# Design review: an antibody Fv against ferrous iron transport protein A

The target was ferrous iron transport protein A from Oscillospiraceae.

Target sequence: MWAEQSVTGRANPAPIGGVIPLAMADAGVEMQVMSVKGKEDTKRFLETLGFTKGSEVSVVNRMGGNVIVRVKESRVAISQSMAAKILCCGKE

Starting heavy (HC) and light (LC) chains, each numbered sequentially: VH: QVQLQQSGAELMKPGASVKISCKATGYTFTNYFMEWVKQRPGHGLEWIGEILMEDGEAHYNEKFKGKATFTADKSSNTAYMQLSSLTSEDSAVYYCARDSYTSYVYFAYWGQGTSVTVSS VL: DIKMTQSPSSMYASLGERVTITCKASQDIDSLLNWFQQKPGKSPKTLIYRAKYLADGVPSRFSGSGSGQDYSLTISSLEYEDMGIYYCLQYYTDPYTFGSGTKLEIK

A model of the two together, with the target as the first chain:
């Protein structure tokens, strides 16, 4: 198996079809929510914040252990572990 | 590059418990889900559930609630699955799997598998 | 639970042949489907993600298509190394569920 050629830090942008957790997304990249993972209480909580399938989402910045996220028209701060439960893909 | 290294084969008696490990190497971040999958000989694949390494929150396929218990040790980047009250139905190969964060592929990396055999 | 009906369960094909394997989901899964290859004694290897995107390092003779409930994996020109069992997996909703597998043998 040949080694990957793209091993630099932010060398490659996410492919359009790629699935990433919101916690790992680059700031300013427009995406949409694919699904929300976790226990039912966690899923309901994140859904009440606007993280529902198809919602437009982007990372604004990161502060300590939190991710500042724009979801639809709102900005919210969530922990890295909460952001990891929101799976996203790039907008086409 | 992430690699998943699982613990070795286990021969168990009915009623016992077994704990399988899956160590991720390559990158040491913990904001990812580790997936667990069961494969019985001659049968397909079954998703057991998943655990977020960062906070230890687990979510199980209903079929495996009470059978499987996940834990994670984020300092060693190692996930564990314990199977309790073993029966012959638990004889299978068990895999861990996770996403690639450099290629953004879901279920991109798979462990080599851990064979569990429950003898009568 | 979403049932994944995979067809055929097994098949023989010749080198250089075009091969198509299908998965039908019991409901719309919004293309949240991967294809895997498993060789004897080995762990699964991801070929296609999100129904149509080729995973890194996978030969371009593999392609995926479909939407809604109906999905296909195609090998444009079969090679000897393509022998194995192929599975689909839906991850639209939990529990995530696999197809029953397609054993591909070369005659």
């Amino acid at each position: 198996m040949w080694a990957e050629q793209s091993v630099t830090g932010r060398a490659n942008p996410a492919p359009i079809g790629g699935v990433i957790p919101l916690a790992m997304a680059d700031a300013g990249v427009e995406m949409q929510v694919m699904s929300v993972k976790g226990k039912e209480d966690t899923k309901r909580f994140l859904e009440t914040l606007g993280f529902t399938k198809g919602s437009e989402v982007s990372v604004v910045n990161r502060m300590g252990g939190n991710v500042i996220v724009r979801v639809k028209e709102s900005r919210v701060a969530i922990s890295q572990s909460m952001a990891a439960k929101i799976l996203c893909c790039g907008k086409e | 590059q992430v690699q998943l290294q699982q613990s070795g084969a286990e021969l168990m008696k009915p009623g016992a418990s077994v704990k399988i490990s899956c160590k991720a190497t390559g990158y040491t971040f913990t904001n990812y889900f580790m997936e667990w999958v069961k494969q019985r000989p001659g049968h397909g694949l079954e998703w057991i559930g998943e655990i977020l390494m960062e906070d230890g929150e687990a979510h199980y396929n209903e079929k495996f609630k009470g059978k499987a218990t996940f834990t994670a040790d984020k300092s060693s980047n190692t996930a564990y699955m314990q199977l309790s009250s073993l029966t012959s139905e638990d004889s299978a190969v068990y895999y861990c799997a996770r996403d690639s964060y450099t290629s953004y592929v879901y279920f991109a990396y798979w462990g080599q598998g851990t064979s569990v055999t429950v003898s009568s | 639970d979403i049932k994944m009906t995979q067809s055929p369960s097994s098949m023989y094909a010749s080198l250089g042949e075009r091969v198509t394997i299908t998965c039908k989901a019991s409901q719309d899964i919004d293309s949240l489907l991967n294809w895997f290859q498993q060789k004897p004694g080995k762990s699964p290897k991801t070929l296609i993600y999100r129904a149509k995107y080729l995973a890194d390092g996978v030969p371009s003779r593999f392609s995926g298509s479909g939407s809604g409930q109906d999905y296909s994996l195609t090998i444009s020109s079969l090679e000897y190394e393509d022998m194995g069992i192929y599975y689909c997996l839906q991850y639209y909703t939990d529990p995530y569920t696999f197809g029953s597998g397609t054993k591909l043998e070369i005659k």

All structures, and every gain or loss of binding, were computed rather than measured.

## 1. HC N31E and F33L

The binder bearing HC N31E and F33L was predicted to underperform the parent sequence, here the starting design. In CDR-H1, N31 had hydrogen-bonded to target Q80 and touched target A84, while F33 lay against target K37 and K85. The mutant could not be placed reliably. Leucine may have supported the lysine chains less well than a flat ring, but the added charge could also have been responsible.

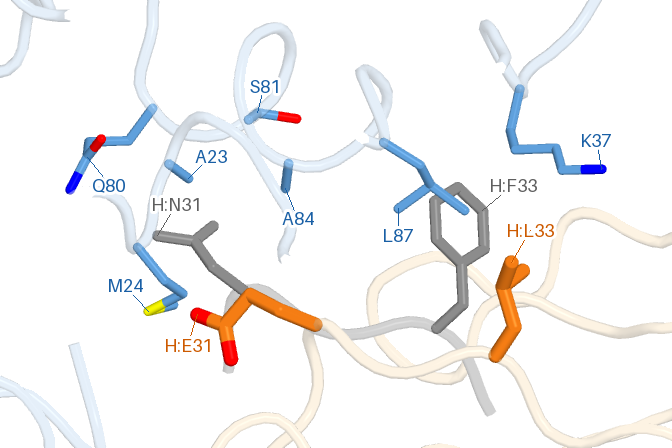
HC N31E and F33L, with old side chains in gray, new ones in orange, and target residues including K37, Q80 and A84 in blue. Dashes in these pictures mark polar contacts in a single prediction; the description keeps to bonds found in a majority of the models.

## 2. HC N31D, F33Y and Y104S

With HC N31D, F33Y and Y104S, predicted affinity was far lower than the parent's. Besides altering the same CDR-H1 pair, this removed a CDR-H3 tyrosine that had rested on target A14, P15, G18 and I20 and shared a backbone hydrogen bond with target V19. No dependable complex emerged; serine was plausibly too small to cover that loop.

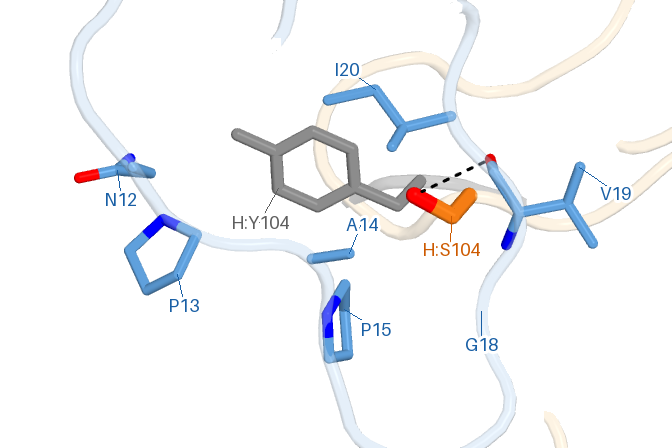
HC Y104S beside target P15, G18, V19 and I20.

## 3. HC E54Y, Y104S and F107P

Introducing HC E54Y, Y104S and F107P made the modelled hold on the target much looser. HC E54, in CDR-H2, had only grazed target S81, and HC F107 had made no consistent contact. The new binding geometry was uncertain. Loss of the HC Y104 ring was again a suspect, and proline may have distorted CDR-H3.

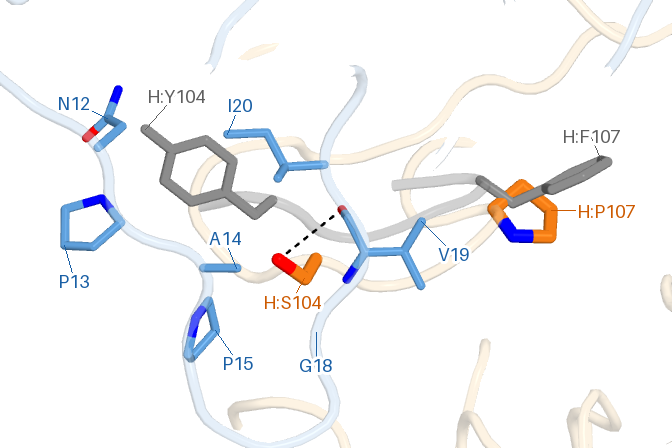
HC Y104S and F107P with target A14, P15, G18 and I20.

## 4. HC N31Q with LC D30S and Y92D

The mutant carrying HC N31Q with LC D30S and Y92D far outperformed the parent sequence in the predictions. In CDR-L3, Y92 had simply leaned on target K53, whereas D92 formed a salt bridge with it. LC residue 30 only brushed that lysine before and after. HC Q31 still touched target Q80 without the hydrogen bond, and HC Y104 gained a hydrogen bond to the target N12 backbone.

The new charge pair was a plausible contributor, though no mutation was tested alone. All three were carried forward into the new parent sequence.

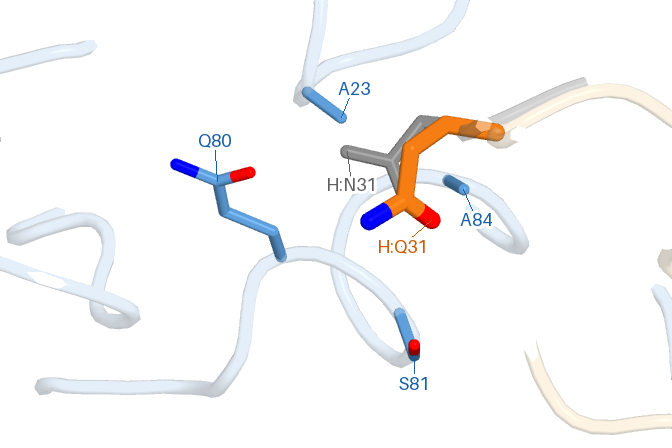
HC N31Q near target A23, Q80, S81 and A84.

## 5. HC E57S and Y101M

For HC E57S and Y101M, computed affinity fell far below that of the parent sequence. In CDR-H2, E57 had made a salt bridge with target K85 and hydrogen bonds to target T42 and the K39 backbone. In CDR-H3, Y101 had covered target P21 and M24. The mutant gave no trustworthy pose, but a short, neutral serine was unlikely to replace the glutamate's network.

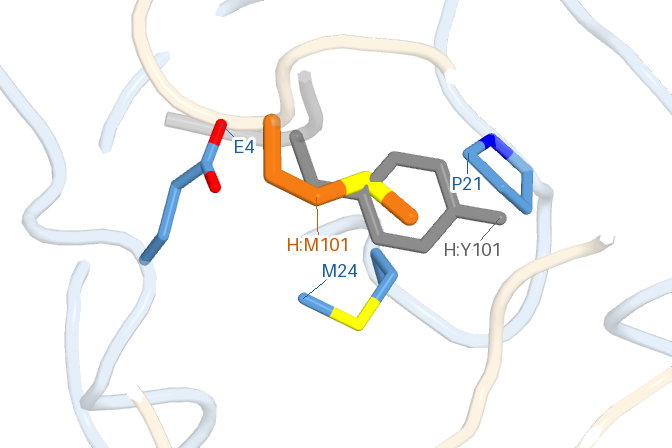
HC Y101M with target E4, P21 and M24.

## 6. HC T102I and Y104V

The CDR-H3 mutations HC T102I and Y104V greatly loosened the predicted hold. HC T102 had skimmed target T8, and isoleucine instead reached target W2 and A3. HC V104 kept only target P15 and G18, losing the tyrosine's wider packing and its hydrogen bonds to target N12 and V19.

The hydrogen bonds from HC E57 to target K39 and HC Y106 to target K37 also disappeared, as did the salt bridge between LC R50 and target E92. The branched replacements may have shifted the seating of the whole Fv.

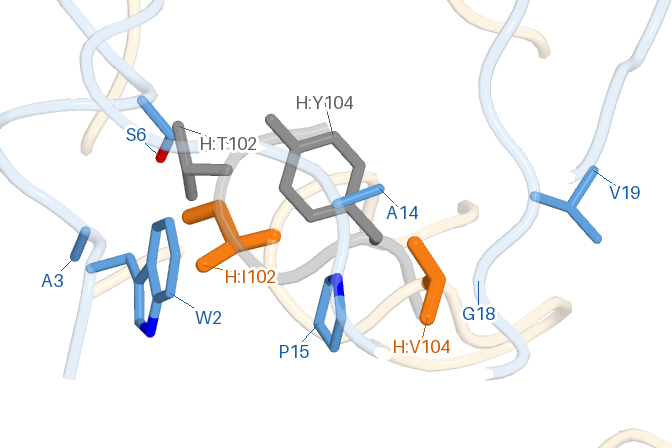
HC T102I and Y104V among target W2, A3, P15 and G18.

## 7. HC F33Y, E54W and Y104S

The binder with HC F33Y, E54W and Y104S was predicted to fare far worse than the parent sequence. It added a hydroxyl to the ring beside target K37 and K85, enlarged a peripheral residue near target S81, and removed the ring from the loop around target P15. Its placement was unresolved. HC Y104S had recurred in large losses, suggesting a cost, though always alongside other mutations.

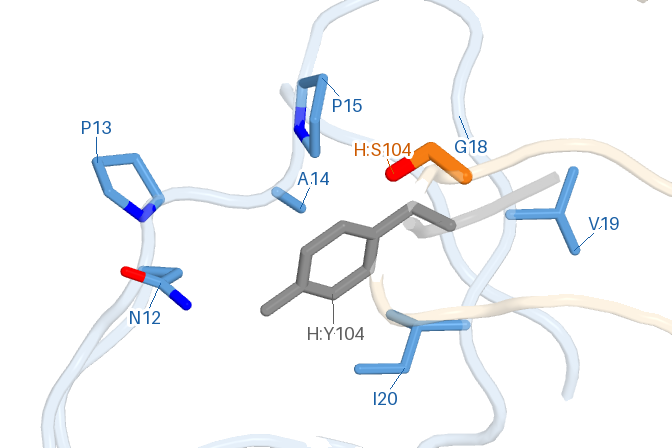
HC Y104S facing target N12, P13, P15 and V19.

## 8. HC E57D, S103Y and Y104F

With HC E57D, S103Y and Y104F, expected affinity was far lower than the parent's. No reliable structure showed why. Aspartate kept the charge but may have lacked the reach to link target K39, T42 and K85. HC S103, which had scarcely met target P15, became much bulkier. Phenylalanine kept the ring of HC Y104 but lacked the hydroxyl that presumably bonded to target N12.

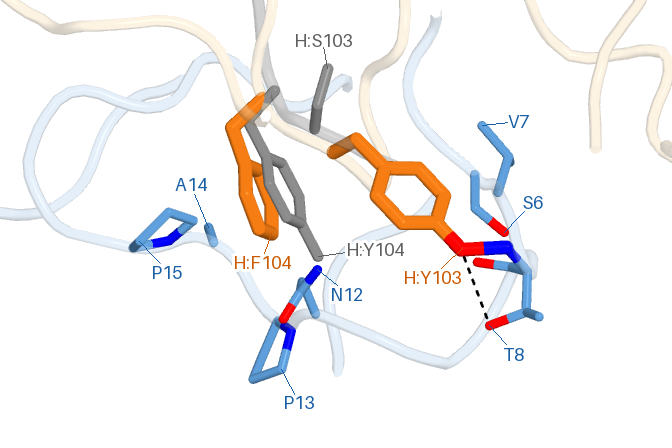
HC S103Y and Y104F near target T8, N12, P13 and P15.

## 9. HC D55E and E57Q

Combining HC D55E and E57Q left the computed hold much looser. Both original CDR-H2 acids had formed salt bridges with target K85, and HC D55 had also rested against target S81. The new contacts could not be established. Lengthening one acid and neutralizing the other probably disrupted their shared fit around the lysine.

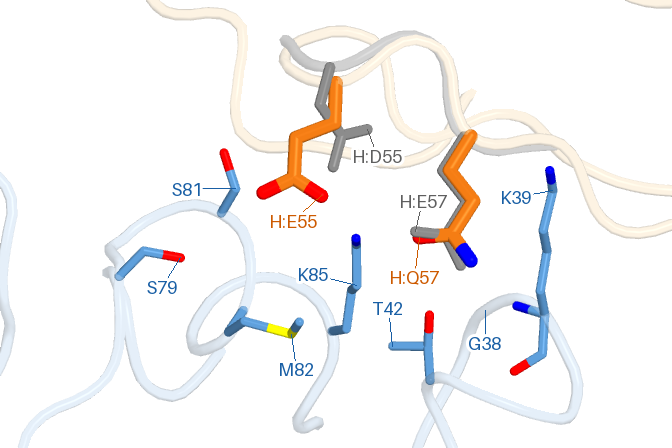
HC D55E and E57Q, laid onto the parent's pose, with target K39, T42, S81 and K85.

## 10. HC F33K, S103V and Y106Q

The binder bearing HC F33K, S103V and Y106Q fell far short of the parent sequence in the predictions. In CDR-H3, Y106 had contacted target V19, K37 and L87 and hydrogen-bonded to that lysine, while S103 was marginal. Although no convincing pose was found, HC K33 may have been repelled by target K37 and K85, and glutamine offered less nonpolar surface than tyrosine.

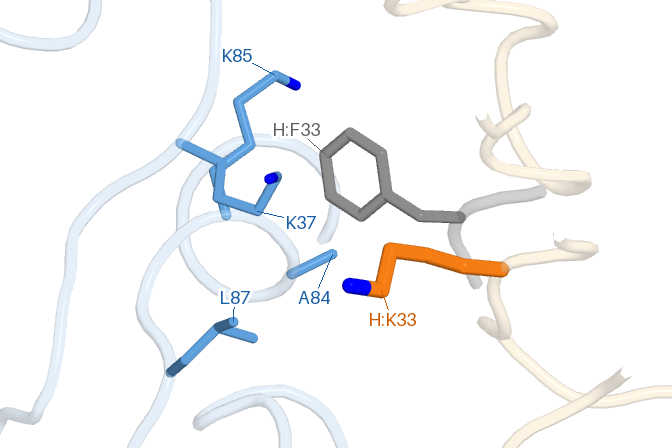
HC F33K beside target K37, A84, K85 and L87.

## 11. HC Q31D and LC D92Y

For HC Q31D with the reversion LC D92Y, modelled affinity was far below the parent's. The restored tyrosine lay against target K53 without the salt bridge. HC D31 only skirted target Q80, S81 and A84, where glutamine had packed against Q80. A new contact between LC Y49 and target G17 did not compensate. The loss suggested that HC 31, LC 92 or both had mattered in mutant 4.

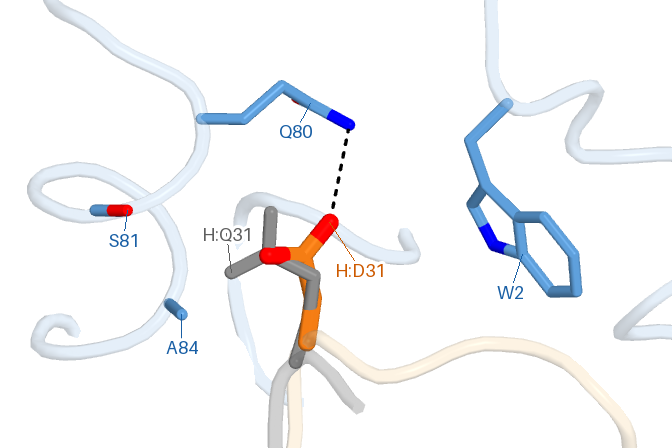
HC Q31D with target W2, Q80, S81 and A84.

## 12. HC Y104H and LC D92N

Introducing HC Y104H and LC D92N made the predicted hold much tighter. Histidine gave up the tyrosine's contacts with target N12, P13 and A14, but fitted against target P15, G18, V19 and I20 and kept the backbone hydrogen bond with V19. LC N92 replaced the salt bridge to target K53 with a hydrogen bond. Elsewhere, HC Q31 moved from target Q80 to A23 and M24, HC E54 settled against target S81, and HC Y101 left target P21.

A compact ring apparently sufficed for the loop, and target K53 did not seem to require a charged partner. Neither mutation could be credited separately, and both entered the parent sequence.

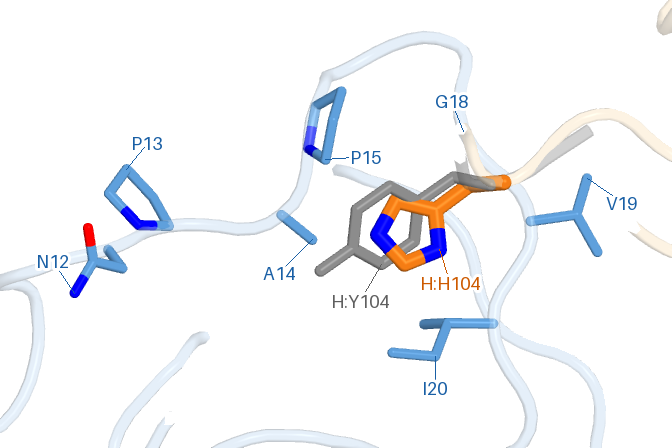
HC Y104H against target P15, G18, V19 and I20.

## 13. HC Y32F with LC L32I and Y53H

The mutant carrying HC Y32F with LC L32I and Y53H was predicted to underperform the parent sequence by a wide margin. HC F32 still met target P21 and M24, and LC I32 still met target M34. In CDR-L2, H53 stayed on target G17 but traded the tyrosine's hydrogen bond to target E92 for packing and a backbone hydrogen bond at target I16.

HC Y101 and LC R50 gained contacts, but HC E50 and Y106 lost packing against target K37, and Y106 also against target V19. These indirect losses may explain why modest substitutions cost so much.

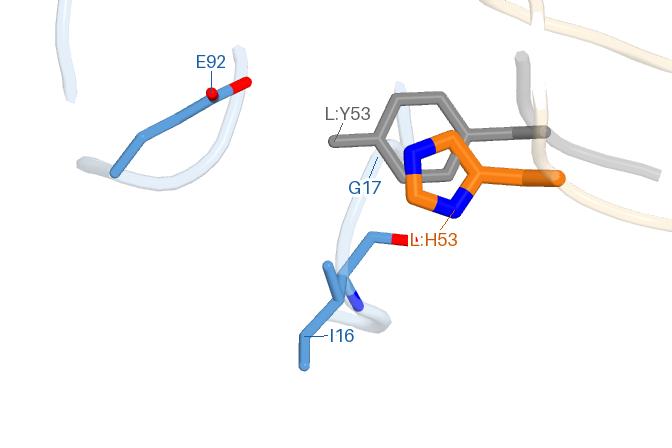
LC Y53H near target I16, G17 and E92.

## 14. HC A58N and Y106L

With HC A58N and Y106L, computed affinity was far lower than the parent's. HC residue 58, in CDR-H2, hardly reached target K39 in either form. HC Y106 had spanned target V19, M34, K37 and L87 and hydrogen-bonded to K37; leucine retained only V19. Contacts also shifted around target P21 and M24. Losing the tyrosine's broad ring and hydroxyl was a plausible cause, though not isolated.

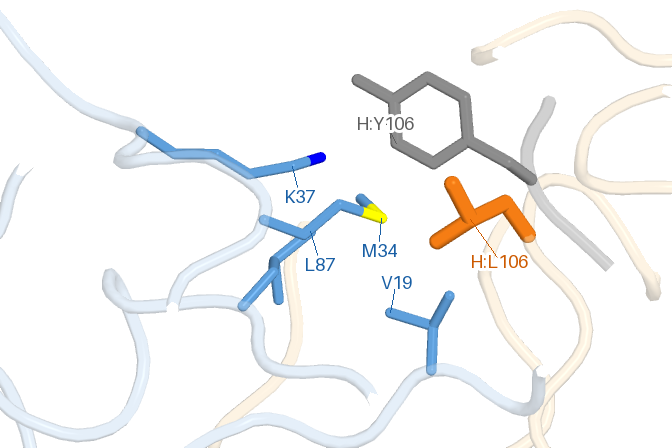
HC Y106L among target V19, M34, K37 and L87.

## 15. HC Y32D and LC Y49L

Pairing HC Y32D with LC Y49L greatly weakened the modelled hold. HC Y32, in CDR-H1, had covered target P21 and M24, and the framework residue LC Y49 had lain over target G17 and G18. The mutant's orientation remained unclear. Aspartate probably suited the nonpolar patch poorly, and leucine lacked a flat face for the glycine backbone.

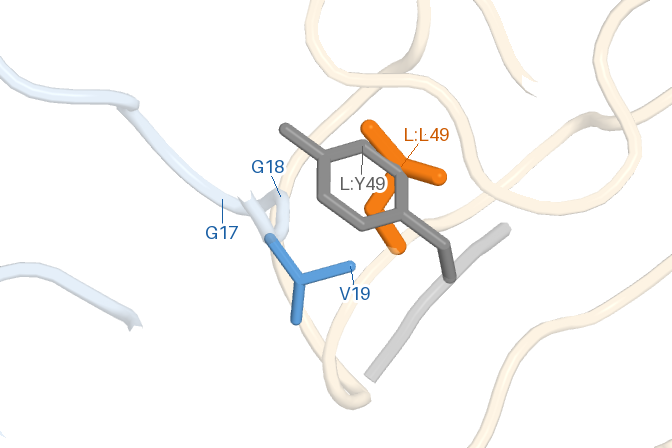
LC Y49L beside target G17, G18 and V19.

## 16. HC Y32K and LC Y49H

The binder bearing HC Y32K and LC Y49H was predicted to underperform the parent sequence. HC K32 still touched target P21 and M24, presumably through its methylene chain. LC H49 contacted target G17 and hydrogen-bonded to its backbone, but lost target G18. LC R50 exchanged its own hydrogen bond to G17 for packing and left target M34. New contacts from HC H104 and LC Y53 apparently did not offset these changes.

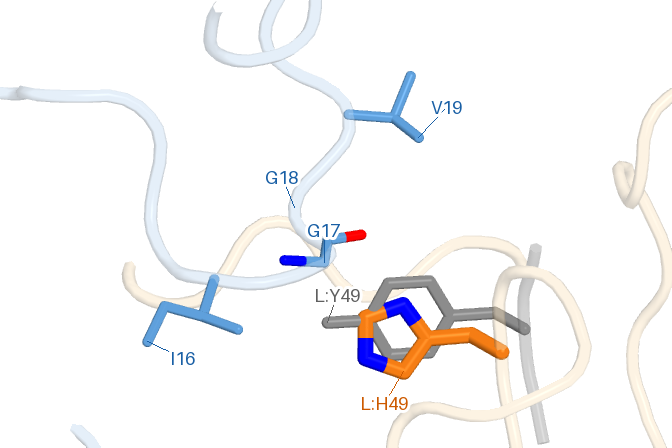
LC Y49H with target I16, G17, G18 and V19.

## The resulting design

Mutant 12 was the best overall and was predicted to bind far better than the starting design. It carried HC N31Q and Y104H with LC D30S and Y92N.

Final sequence: VH: QVQLQQSGAELMKPGASVKISCKATGYTFTQYFMEWVKQRPGHGLEWIGEILMEDGEAHYNEKFKGKATFTADKSSNTAYMQLSSLTSEDSAVYYCARDSYTSHVYFAYWGQGTSVTVSS VL: DIKMTQSPSSMYASLGERVTITCKASQDISSLLNWFQQKPGKSPKTLIYRAKYLADGVPSRFSGSGSGQDYSLTISSLEYEDMGIYYCLQYNTDPYTFGSGTKLEIK

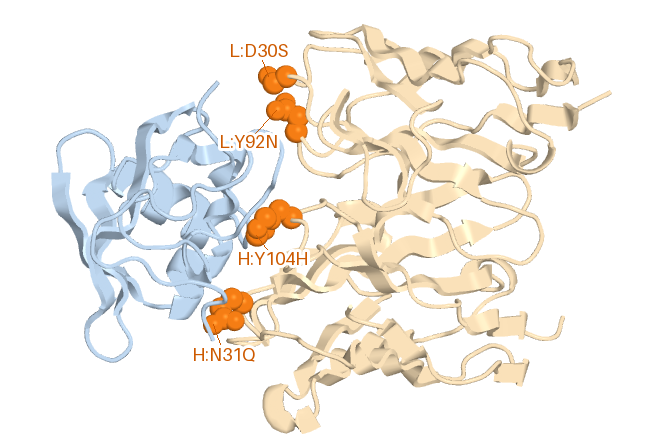
The whole final complex, with the target pale blue, the binder pale orange and side chains that differ from the start as orange spheres.

## What this target wanted from a binder

The predictions favored acidic and aromatic partners for the target's lysines. Target K37 was met by HC E35, E50, F33 and Y106, target K85 by HC D55 and E57, and target K43 by LC D94. Opposite target K53, the better designs had a small hydrogen-bond acceptor at LC 92: aspartate or, in the best, asparagine.

Along target P15 to M24, they favored rings: histidine at HC 104, with its backbone bond to target V19 intact, and tyrosines at HC 32 and LC 49. Glutamine at HC 31 was present in both improved designs, whereas acids there appeared only in losses.

The predictions argued against serine or valine at HC 104, shortening or neutralizing HC E57, and removing the rings at HC 32, 33 and 106 or LC 49. Even conservative combinations could be costly. Because every mutant combined mutations, these single-position preferences remained inferences.